The starting design was a nanobody (VHH) modelled against an addiction module antidote protein of the HigA family, from Actinomycetes. It sat across the target's N-terminal loop and two helical stretches. All structures and outcomes described here came from computational prediction, and no binding was measured in the laboratory.

Target sequence: MSTAHGPIHPGEILLEEFLNPHGITQSRFAQRISVPAHRIDEVVHGKRAISPDAALRLARALGTSDRFWMNLQSRYDLEVARSRHRVVIGWVSYDALPR

Starting nanobody sequence: QVQLQESGGGLVQPGGSLRLSCAASGFIGGPIVESWVRQAPGEGREWVSRISVKSGKTYYADSVKGRFTIARDNVKNTLYLLMDSLKSDDTAVYYCARLTVDEPINELQDYWGQGTQVTVSS

Structure prediction before any mutation:
């Protein structure tokens, strides 16, 4: 199962759909949501995941749902995980699991 | 009813050029990201290029960097792929794809076109 778009880190969406189009700098944005600027830098460069706490802050600041950010993160994590698998790890049916 | 429709595929000699188009219709909201994906015979799908719609930032797979250009006409709601210096390895069905948010539910949704054939043959 290949992704339609390649893996898209939520930080790319933050930077390219919310911050850059409105001329909002990362440092000013970090200050507005009360997080260290290096944390926003790591998120937009794909080095840090969006935590639930970050999702709540982003949703409030940007007018999205918090689920928007959590859905982007989970989608990214699954896409990365799928690209790393060289061996098919089959799902064992419920009836086959040890009791 | 939403639709993505690719066009511009065809037969071309190695070293040649083609421009693919993807026209979008029926969508209520705009996309977040649009992409080109290709599938060669007997192969899995391979991501080619992506554009972030609001910023215009572009991304390319290593296999096409410097030869392909993705572009979007926001007024016509049309995505393009300009392909130069085509090689036989570029032979594939090319699909456009769109990531959007369906506004009432805030769900991420992927949409796919039907594909257009590109054949690079001497």
């Amino acid at each position: 199962m290949s992704t339609a778009h390649g893996p898209i880190h939520p930080g790319e969406i933050l930077l390219e759909e919310f911050l850059n189009p409105h001329g909002i700098t990362q440092s000013r944005f970090a200050q507005r949501i009360s997080v260290p600027a290096h944390r926003i830098d790591e998120v937009v460069h794909g080095k840090r995941a969006i935590s639930p706490d970050a999702a709540l802050r982003l949703a409030r600041a940007l007018g999205t749902s918090d689920r928007f950010w959590m859905n982007l993160q989970s989608r990214y994590d699954l896409e990365v995980a799928r690209s790393r698998h060289r061996v098919v790890i089959g799902w064992v049916s419920y009836d086959a699991l040890p009791r | 009813q939403v639709q993505l429709q690719e066009s511009g595929g065809g037969l071309v000699q190695p070293g040649g050029s083609l421009r693919l188009s993807c026209a979008a219709s029926g969508f209520i909201g705009g996309p977040i990201v649009e992409s080109w994906v290709r599938q060669a015979p007997g192969e899995g799908r391979e991501w080619v290029s992506r554009i972030s719609v609001k910023s215009g930032k572009t991304y390319y797979a290593d296999s096409v960097k410097g030869r392909f250009t993705i572009a979007r006409d926001n007024v016509k709601n049309t995505l393009y792929l300009l392909m130069d210096s085509l090689k036989s390895d570029d032979t594939a069905v090319y699909y456009c794809a769109r990531l959007t948010v369906d506004e009432p539910i805030n769900e991420l949704q992927d949409y796919w076109g039907q594909g257009t054939q590109v054949t690079v043959s001497s």

Residues are numbered sequentially along each chain, without an antibody numbering scheme. In the target's loop, H5 was surrounded by binder V33, S35, W47, R50, L99 and D110. The binder's CDR2 faced an acidic helix bearing target E12, E16 and E17. CDR3 covered the other helical stretch, placing V101 against target F68, L108 against target N71 and L72, and D110 in a salt bridge with target R75. Each variant was made from the incumbent, the best nanobody so far, and compared with it.

The mutation S35F, in CDR1, was predicted to be helpful and gave a new incumbent. Serine had hydrogen-bonded to target H5, whereas phenylalanine only grazed target I8 and R75. The pose shifted: binder R50 gained a hydrogen bond to the backbone of target G6, and binder S52 met target E16, while some contacts with target A4 and H5 disappeared. Any benefit probably came from this repositioning, since the ring itself touched so little.

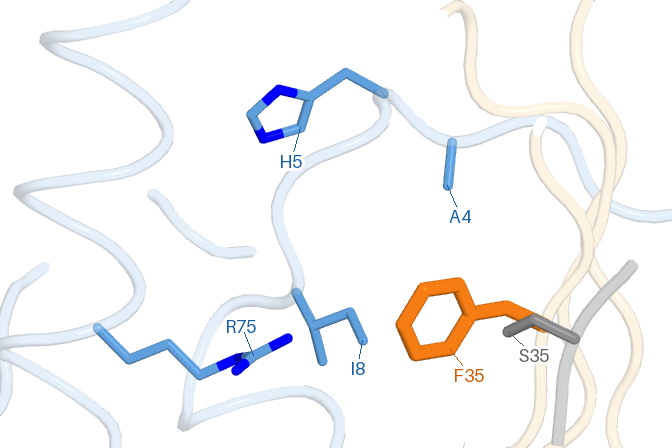
S35F near target A4, H5, I8 and R75, with the old side chain in gray, the new one in orange and target residues in blue. Here and below, any dashes link polar atoms that lie close in one sampled model; the discussion ignores those that don't recur across predictions.

N106D, in CDR3, was predicted to be harmless but no improvement, so the incumbent stayed. Asparagine had hydrogen-bonded to target S65, and the similarly sized aspartate lay against the same residue and bonded to its backbone. One polar contact apparently stood in for another.

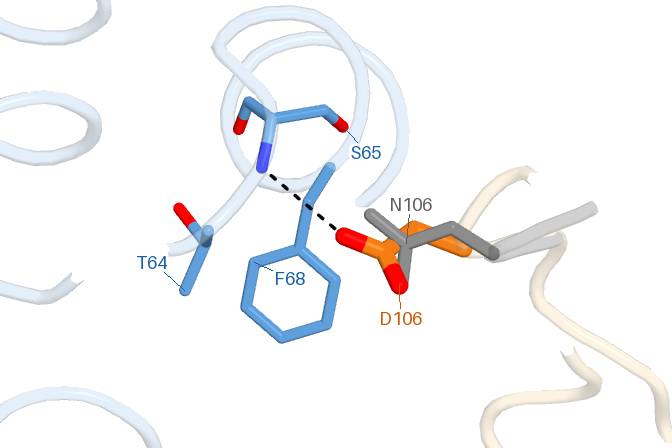
N106D beside target T64, S65 and F68.

For L108G, also in CDR3, the predicted effect was harmful. Leucine had rested against target F68, N71 and L72. Glycine made a backbone hydrogen bond to target R75, and binder L99 reached target L72, but these gains seemingly could not replace a nonpolar side chain covering the helix.

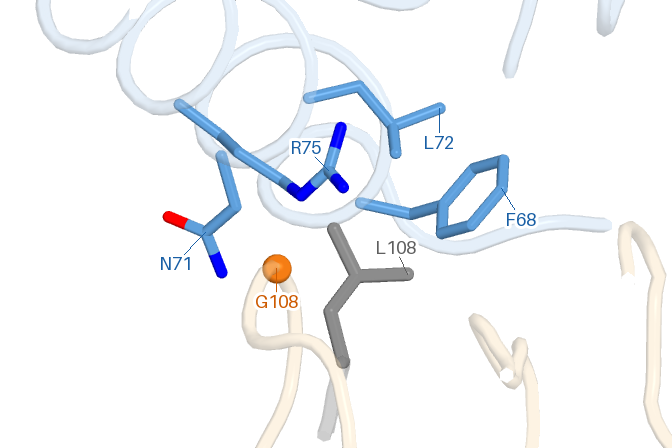
L108G with target F68, N71, L72 and R75.

The variant V33L/K54V/K57N/N106H was predicted to be very harmful. In the incumbent, binder V33 had touched target I8, K54 had met target E17 and P21, K57 had lain against target E16, and N106 had bonded to target S65. The variant could not be placed reliably on the target, so its contacts were unknown and no single mutation could be blamed.

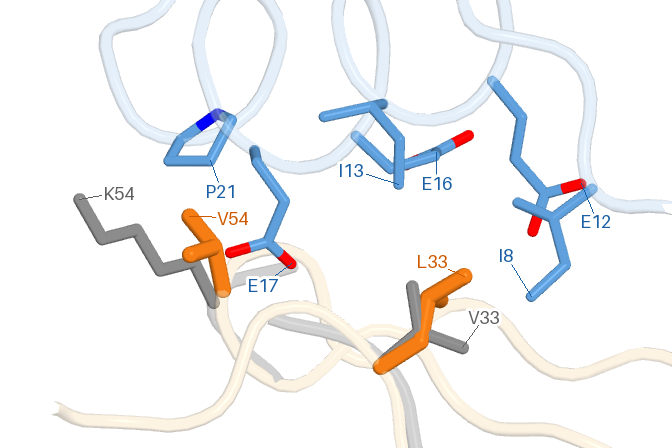
K54V and V33L, laid onto the incumbent's pose, with target I8, E12, I13, E16, E17 and P21.

D110W, in CDR3, was predicted to do severe harm. Tryptophan lay against target R75 but could not keep the aspartate's salt bridge to it. Binder I32 gained contact with target F68, and binder E107 bonded to target N71, yet the lost charge pair, perhaps with the added bulk, appeared to matter more.

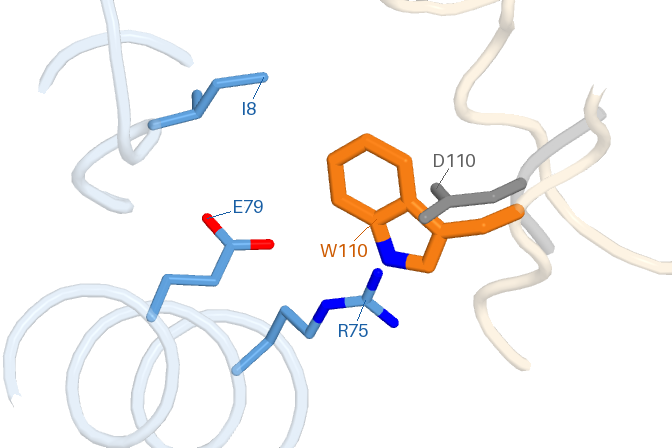
D110W with target I8, R75 and E79.

Reversing a charge in CDR2 with K54D was predicted to be strongly harmful. The backbone hydrogen bond to target E17 survived, as did contact with target E17 and P21. However, a carboxylate now stood close to that glutamate, and the pose shifted. Repulsion between like charges was the likely cause.

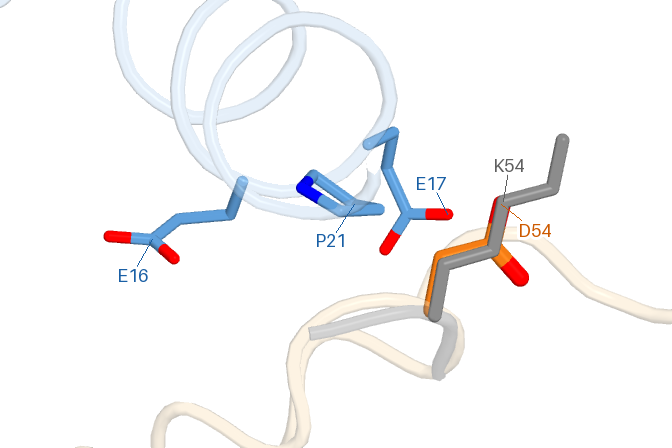
K54D beside target E16, E17 and P21.

Together, R50T/V53S/N106F/L108S were predicted to be very harmful. Binder T50 still touched target I8 but lacked the arginine's salt bridge to target E12 and its hydrogen bonds to the loop backbone. Of the leucine's partners, binder S108 kept only target F68. Binder S53 and F106 bonded through their backbones to target E17 and S65, respectively. The pose shifted, and CDR2 gained other polar contacts. The losses at positions 50 and 108 were plausible causes, though this variant did not separate them.

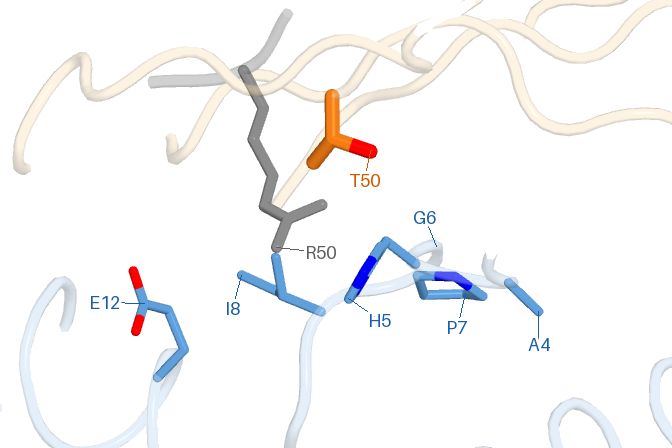
R50T with target H5, G6, P7, I8 and E12.

The prediction for I32L/S52A/L99F/T100V was a harmful effect. Binder L32 exchanged target I13 for F68, and binder F99 added target I8 to its contact with R75. Binder A52 still touched target E16, while position 100 had no steady partner before or after. As the pose shifted, binder L108 lost target F68 and N71, so the cost may have arisen at a residue that was not itself mutated.

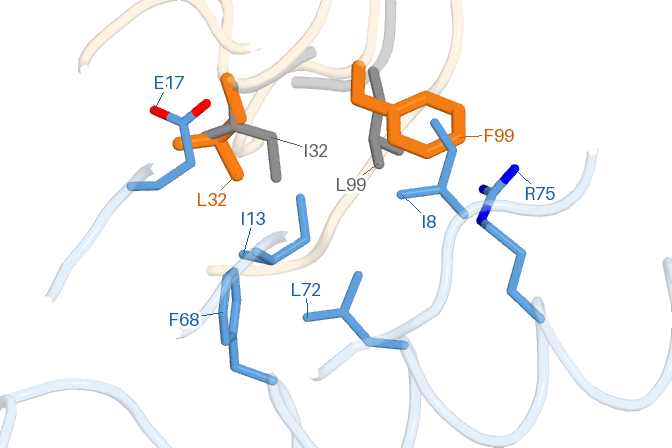
I32L and L99F among target I8, I13, E17, F68, L72 and R75.

D110Y was predicted to be harmful. Like tryptophan, tyrosine leaned on target R75 without forming a salt bridge, and binder I32 again gained target F68. The penalty was smaller, but both aromatic replacements suggested that touching this arginine was worth less than pairing with its charge.

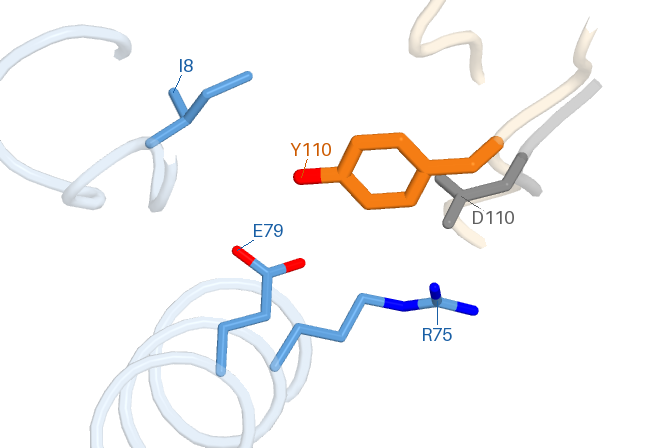
D110Y with target I8, R75 and E79.

In CDR2, K57Y was predicted to do harm. Lysine and tyrosine both lay against target E16, so the contacts alone did not explain the result. Removing a positive charge beside the acidic helix may have contributed.

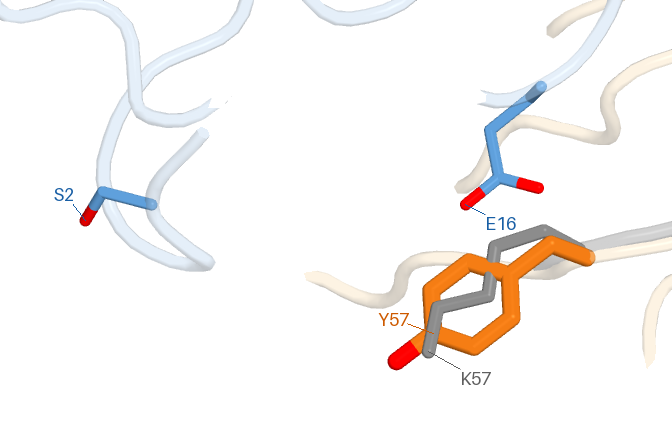
K57Y with target S2 and E16.

N106G was predicted to be helpful, and it joined S35F in the incumbent. The asparagine's hydrogen bond to target S65 gave way to a bond from the glycine backbone to target N71. Binder E103 took over target S65, bonding to its side chain and backbone. Elsewhere, binder I32 gained target F68 and binder S52 eased away from target E16. Glycine permits backbone shapes that other residues resist, which may have let CDR3 engage both polar partners at once.

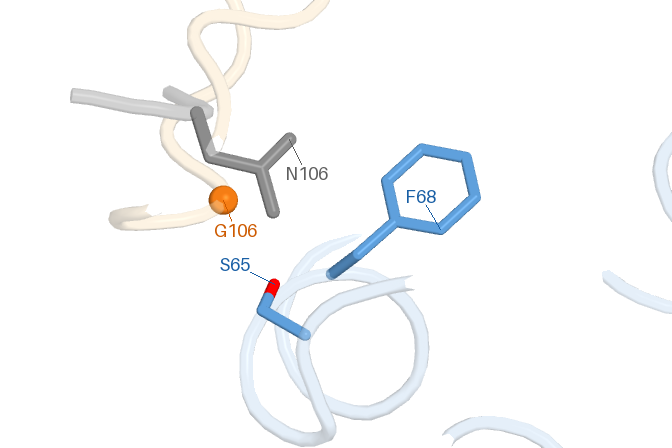
N106G beside target S65 and F68.

The reversion F35S was predicted to be harmless, with no gain, and the incumbent kept its phenylalanine. By now the ring had no steady target contact. Serine restored the hydrogen bond to target H5, and binder V33, V37 and W47 recovered contacts with the target's loop, while binder R50 lost target G6 and binder L99 lost target R75. With G106 present, the two arrangements seemed about equivalent, a sign that a mutation's value can depend on its background.

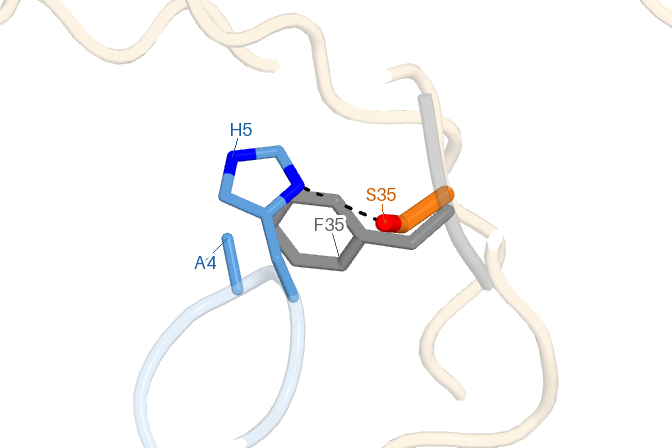
F35S next to target A4 and H5.

V53R was neutral in the prediction and was not retained. Both residues hydrogen-bonded to target E17 through the backbone, and arginine added no salt bridge. A contact made by the main chain can plausibly tolerate very different side chains.

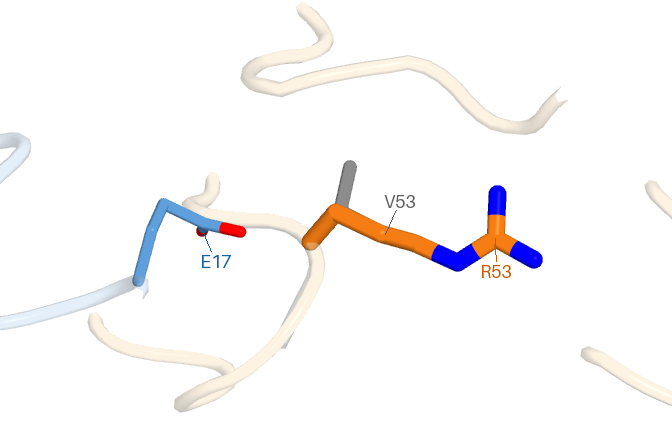
V53R beside target E17.

The combination E34L/F35S/V53R/Y59K was predicted to be helpful and became the incumbent, with G106 retained. Binder Y59 had simply rested against target E12, whereas K59 also formed a salt bridge with it. Binder S35 restored the contacts around target H5, R53 kept the backbone bond to target E17, and position 34 still had no steady partner. Since F35S and V53R had each been neutral alone, the new salt bridge was an attractive explanation, but E34L or a joint effect could not be excluded.

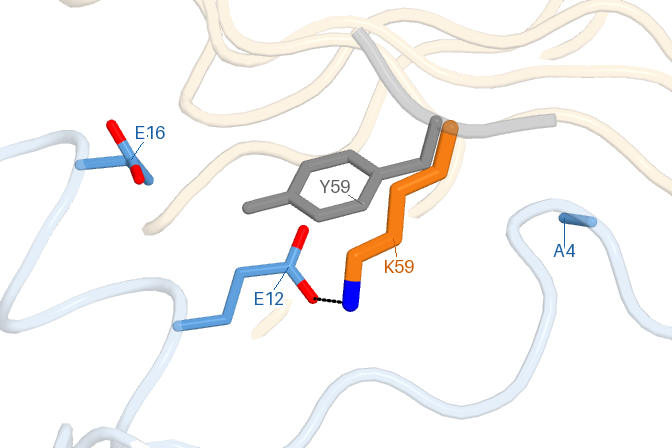
Y59K with target A4, E12 and E16.

For S55V/K59I/E103D/G106S, the predicted harm was large. Binder V55 touched target E16, N20 and P21 but lost the serine's hydrogen bonds to that glutamate. Binder I59 gave up the salt bridge to target E12, and the shorter D103 no longer held target S65. Binder S106 bonded to that serine instead and kept the backbone bond to target N71. Several polar contacts vanished together, so their separate costs remained unknown.

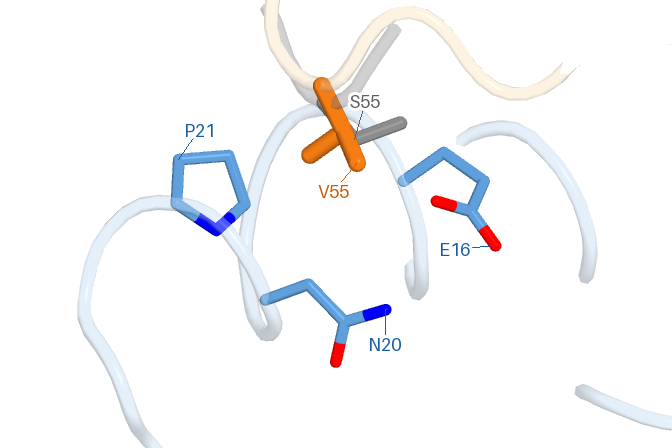
S55V near target E16, N20 and P21.

L108D was predicted to be very harmful. Leucine had spanned target F68, N71, L72 and R75, and aspartate offered only a salt bridge to the arginine. As with glycine, the result suggested that this position needed nonpolar bulk. A carboxylate is also costly to remove from water, which may explain why a new charge pair did not compensate.

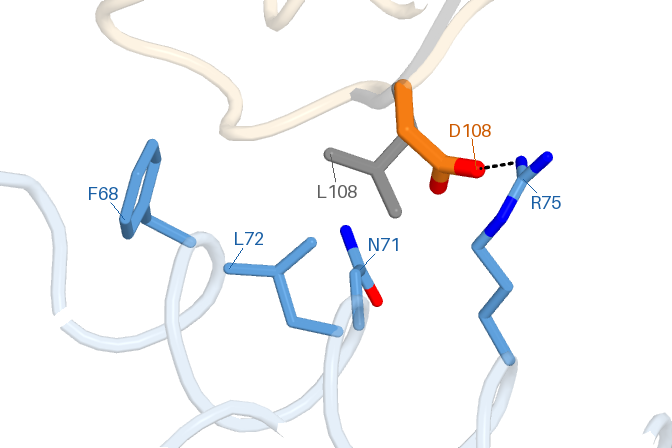
L108D with target F68, N71, L72 and R75.

The CDR3 mutation L99M was predicted to be harmless, leaving the incumbent in place. Methionine lay against target H5 just as leucine had, and a nonpolar side chain of similar size apparently served equally well.

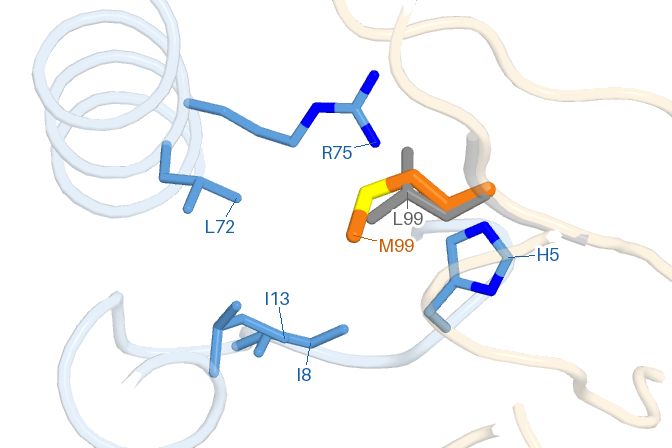
L99M among target H5, I8, I13, L72 and R75.

S35F/S52M/S55T/L99I was predicted to be strongly harmful. Binder M52 lay more fully against the acidic helix, binder I99 added target R75, and binder K57 gained a salt bridge to target E16. However, binder positions 35 and 110 both lost their hydrogen bonds to target H5, and binder T55 bonded to the side chain of target E16 but no longer to its backbone. The added contacts may have come at the expense of precise hydrogen bonding, though no mutation could be singled out.

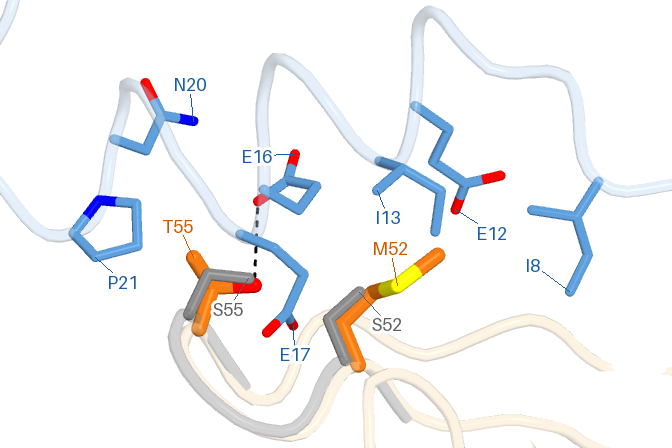
S55T and S52M with target E12, I13, E16, E17, N20 and P21.

R50N had a harmful predicted effect. Asparagine kept a hydrogen bond to the backbone of target H5 but lost the bond to target P7, the contact with target I8 and the salt bridge to target E12. Binder V33 also lost target H5. Arginine's length and charge probably let it link the loop to the acidic helix, which neither asparagine nor the earlier threonine did.

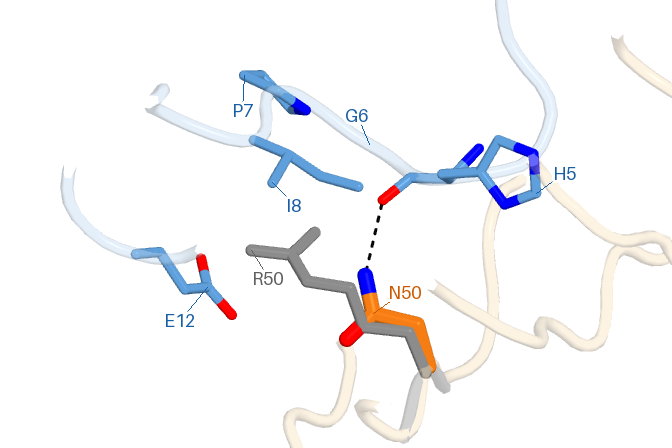
R50N with target H5, G6, P7, I8 and E12.

The best design overall differed from the start by E34L/V53R/Y59K/N106G, with position 35 back at serine. It was predicted to be far better than the starting nanobody, and its interface was modelled with confidence.

Final nanobody sequence: QVQLQESGGGLVQPGGSLRLSCAASGFIGGPIVLSWVRQAPGEGREWVSRISRKSGKTKYADSVKGRFTIARDNVKNTLYLLMDSLKSDDTAVYYCARLTVDEPIGELQDYWGQGTQVTVSS

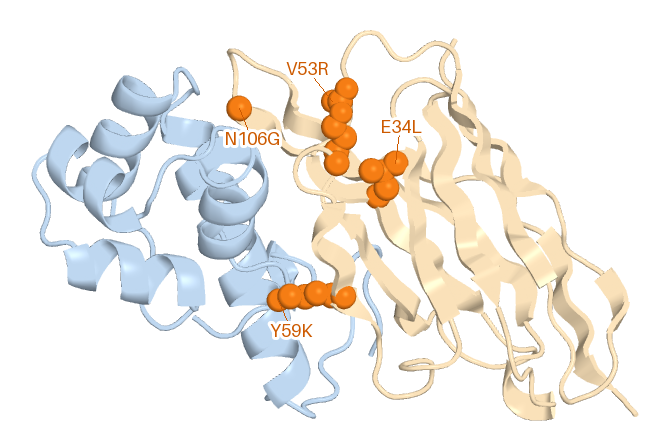
The whole final complex, with the target in pale blue, the binder in pale orange and side chains that differ from the start as orange spheres.

Along the target's acidic helix, the predictions favored a positively charged CDR2: R50 and K59 paired with target E12, and lysines at binder positions 54 and 57. The support for K59 came only from combined mutations, as did that for the small, hydrogen-bonding S55 facing target E16. Binder position 53 worked through its backbone and accepted valine or arginine. Around target H5, binder S35 supplied a hydrogen bond, although phenylalanine did about as well when compared alone in the G106 background, and position 99 accepted leucine or methionine.

In CDR3, the predictions favored leucine at 108 to cover target F68 and L72, aspartate at 110 to pair with target R75, and glycine at 106, with E103 reaching target S65. They disfavored an acidic residue at binder position 54, a shorter neutral one at 50, tyrosine at 57, a tiny or acidic residue at 108, and an aromatic ring in place of the charge at 110.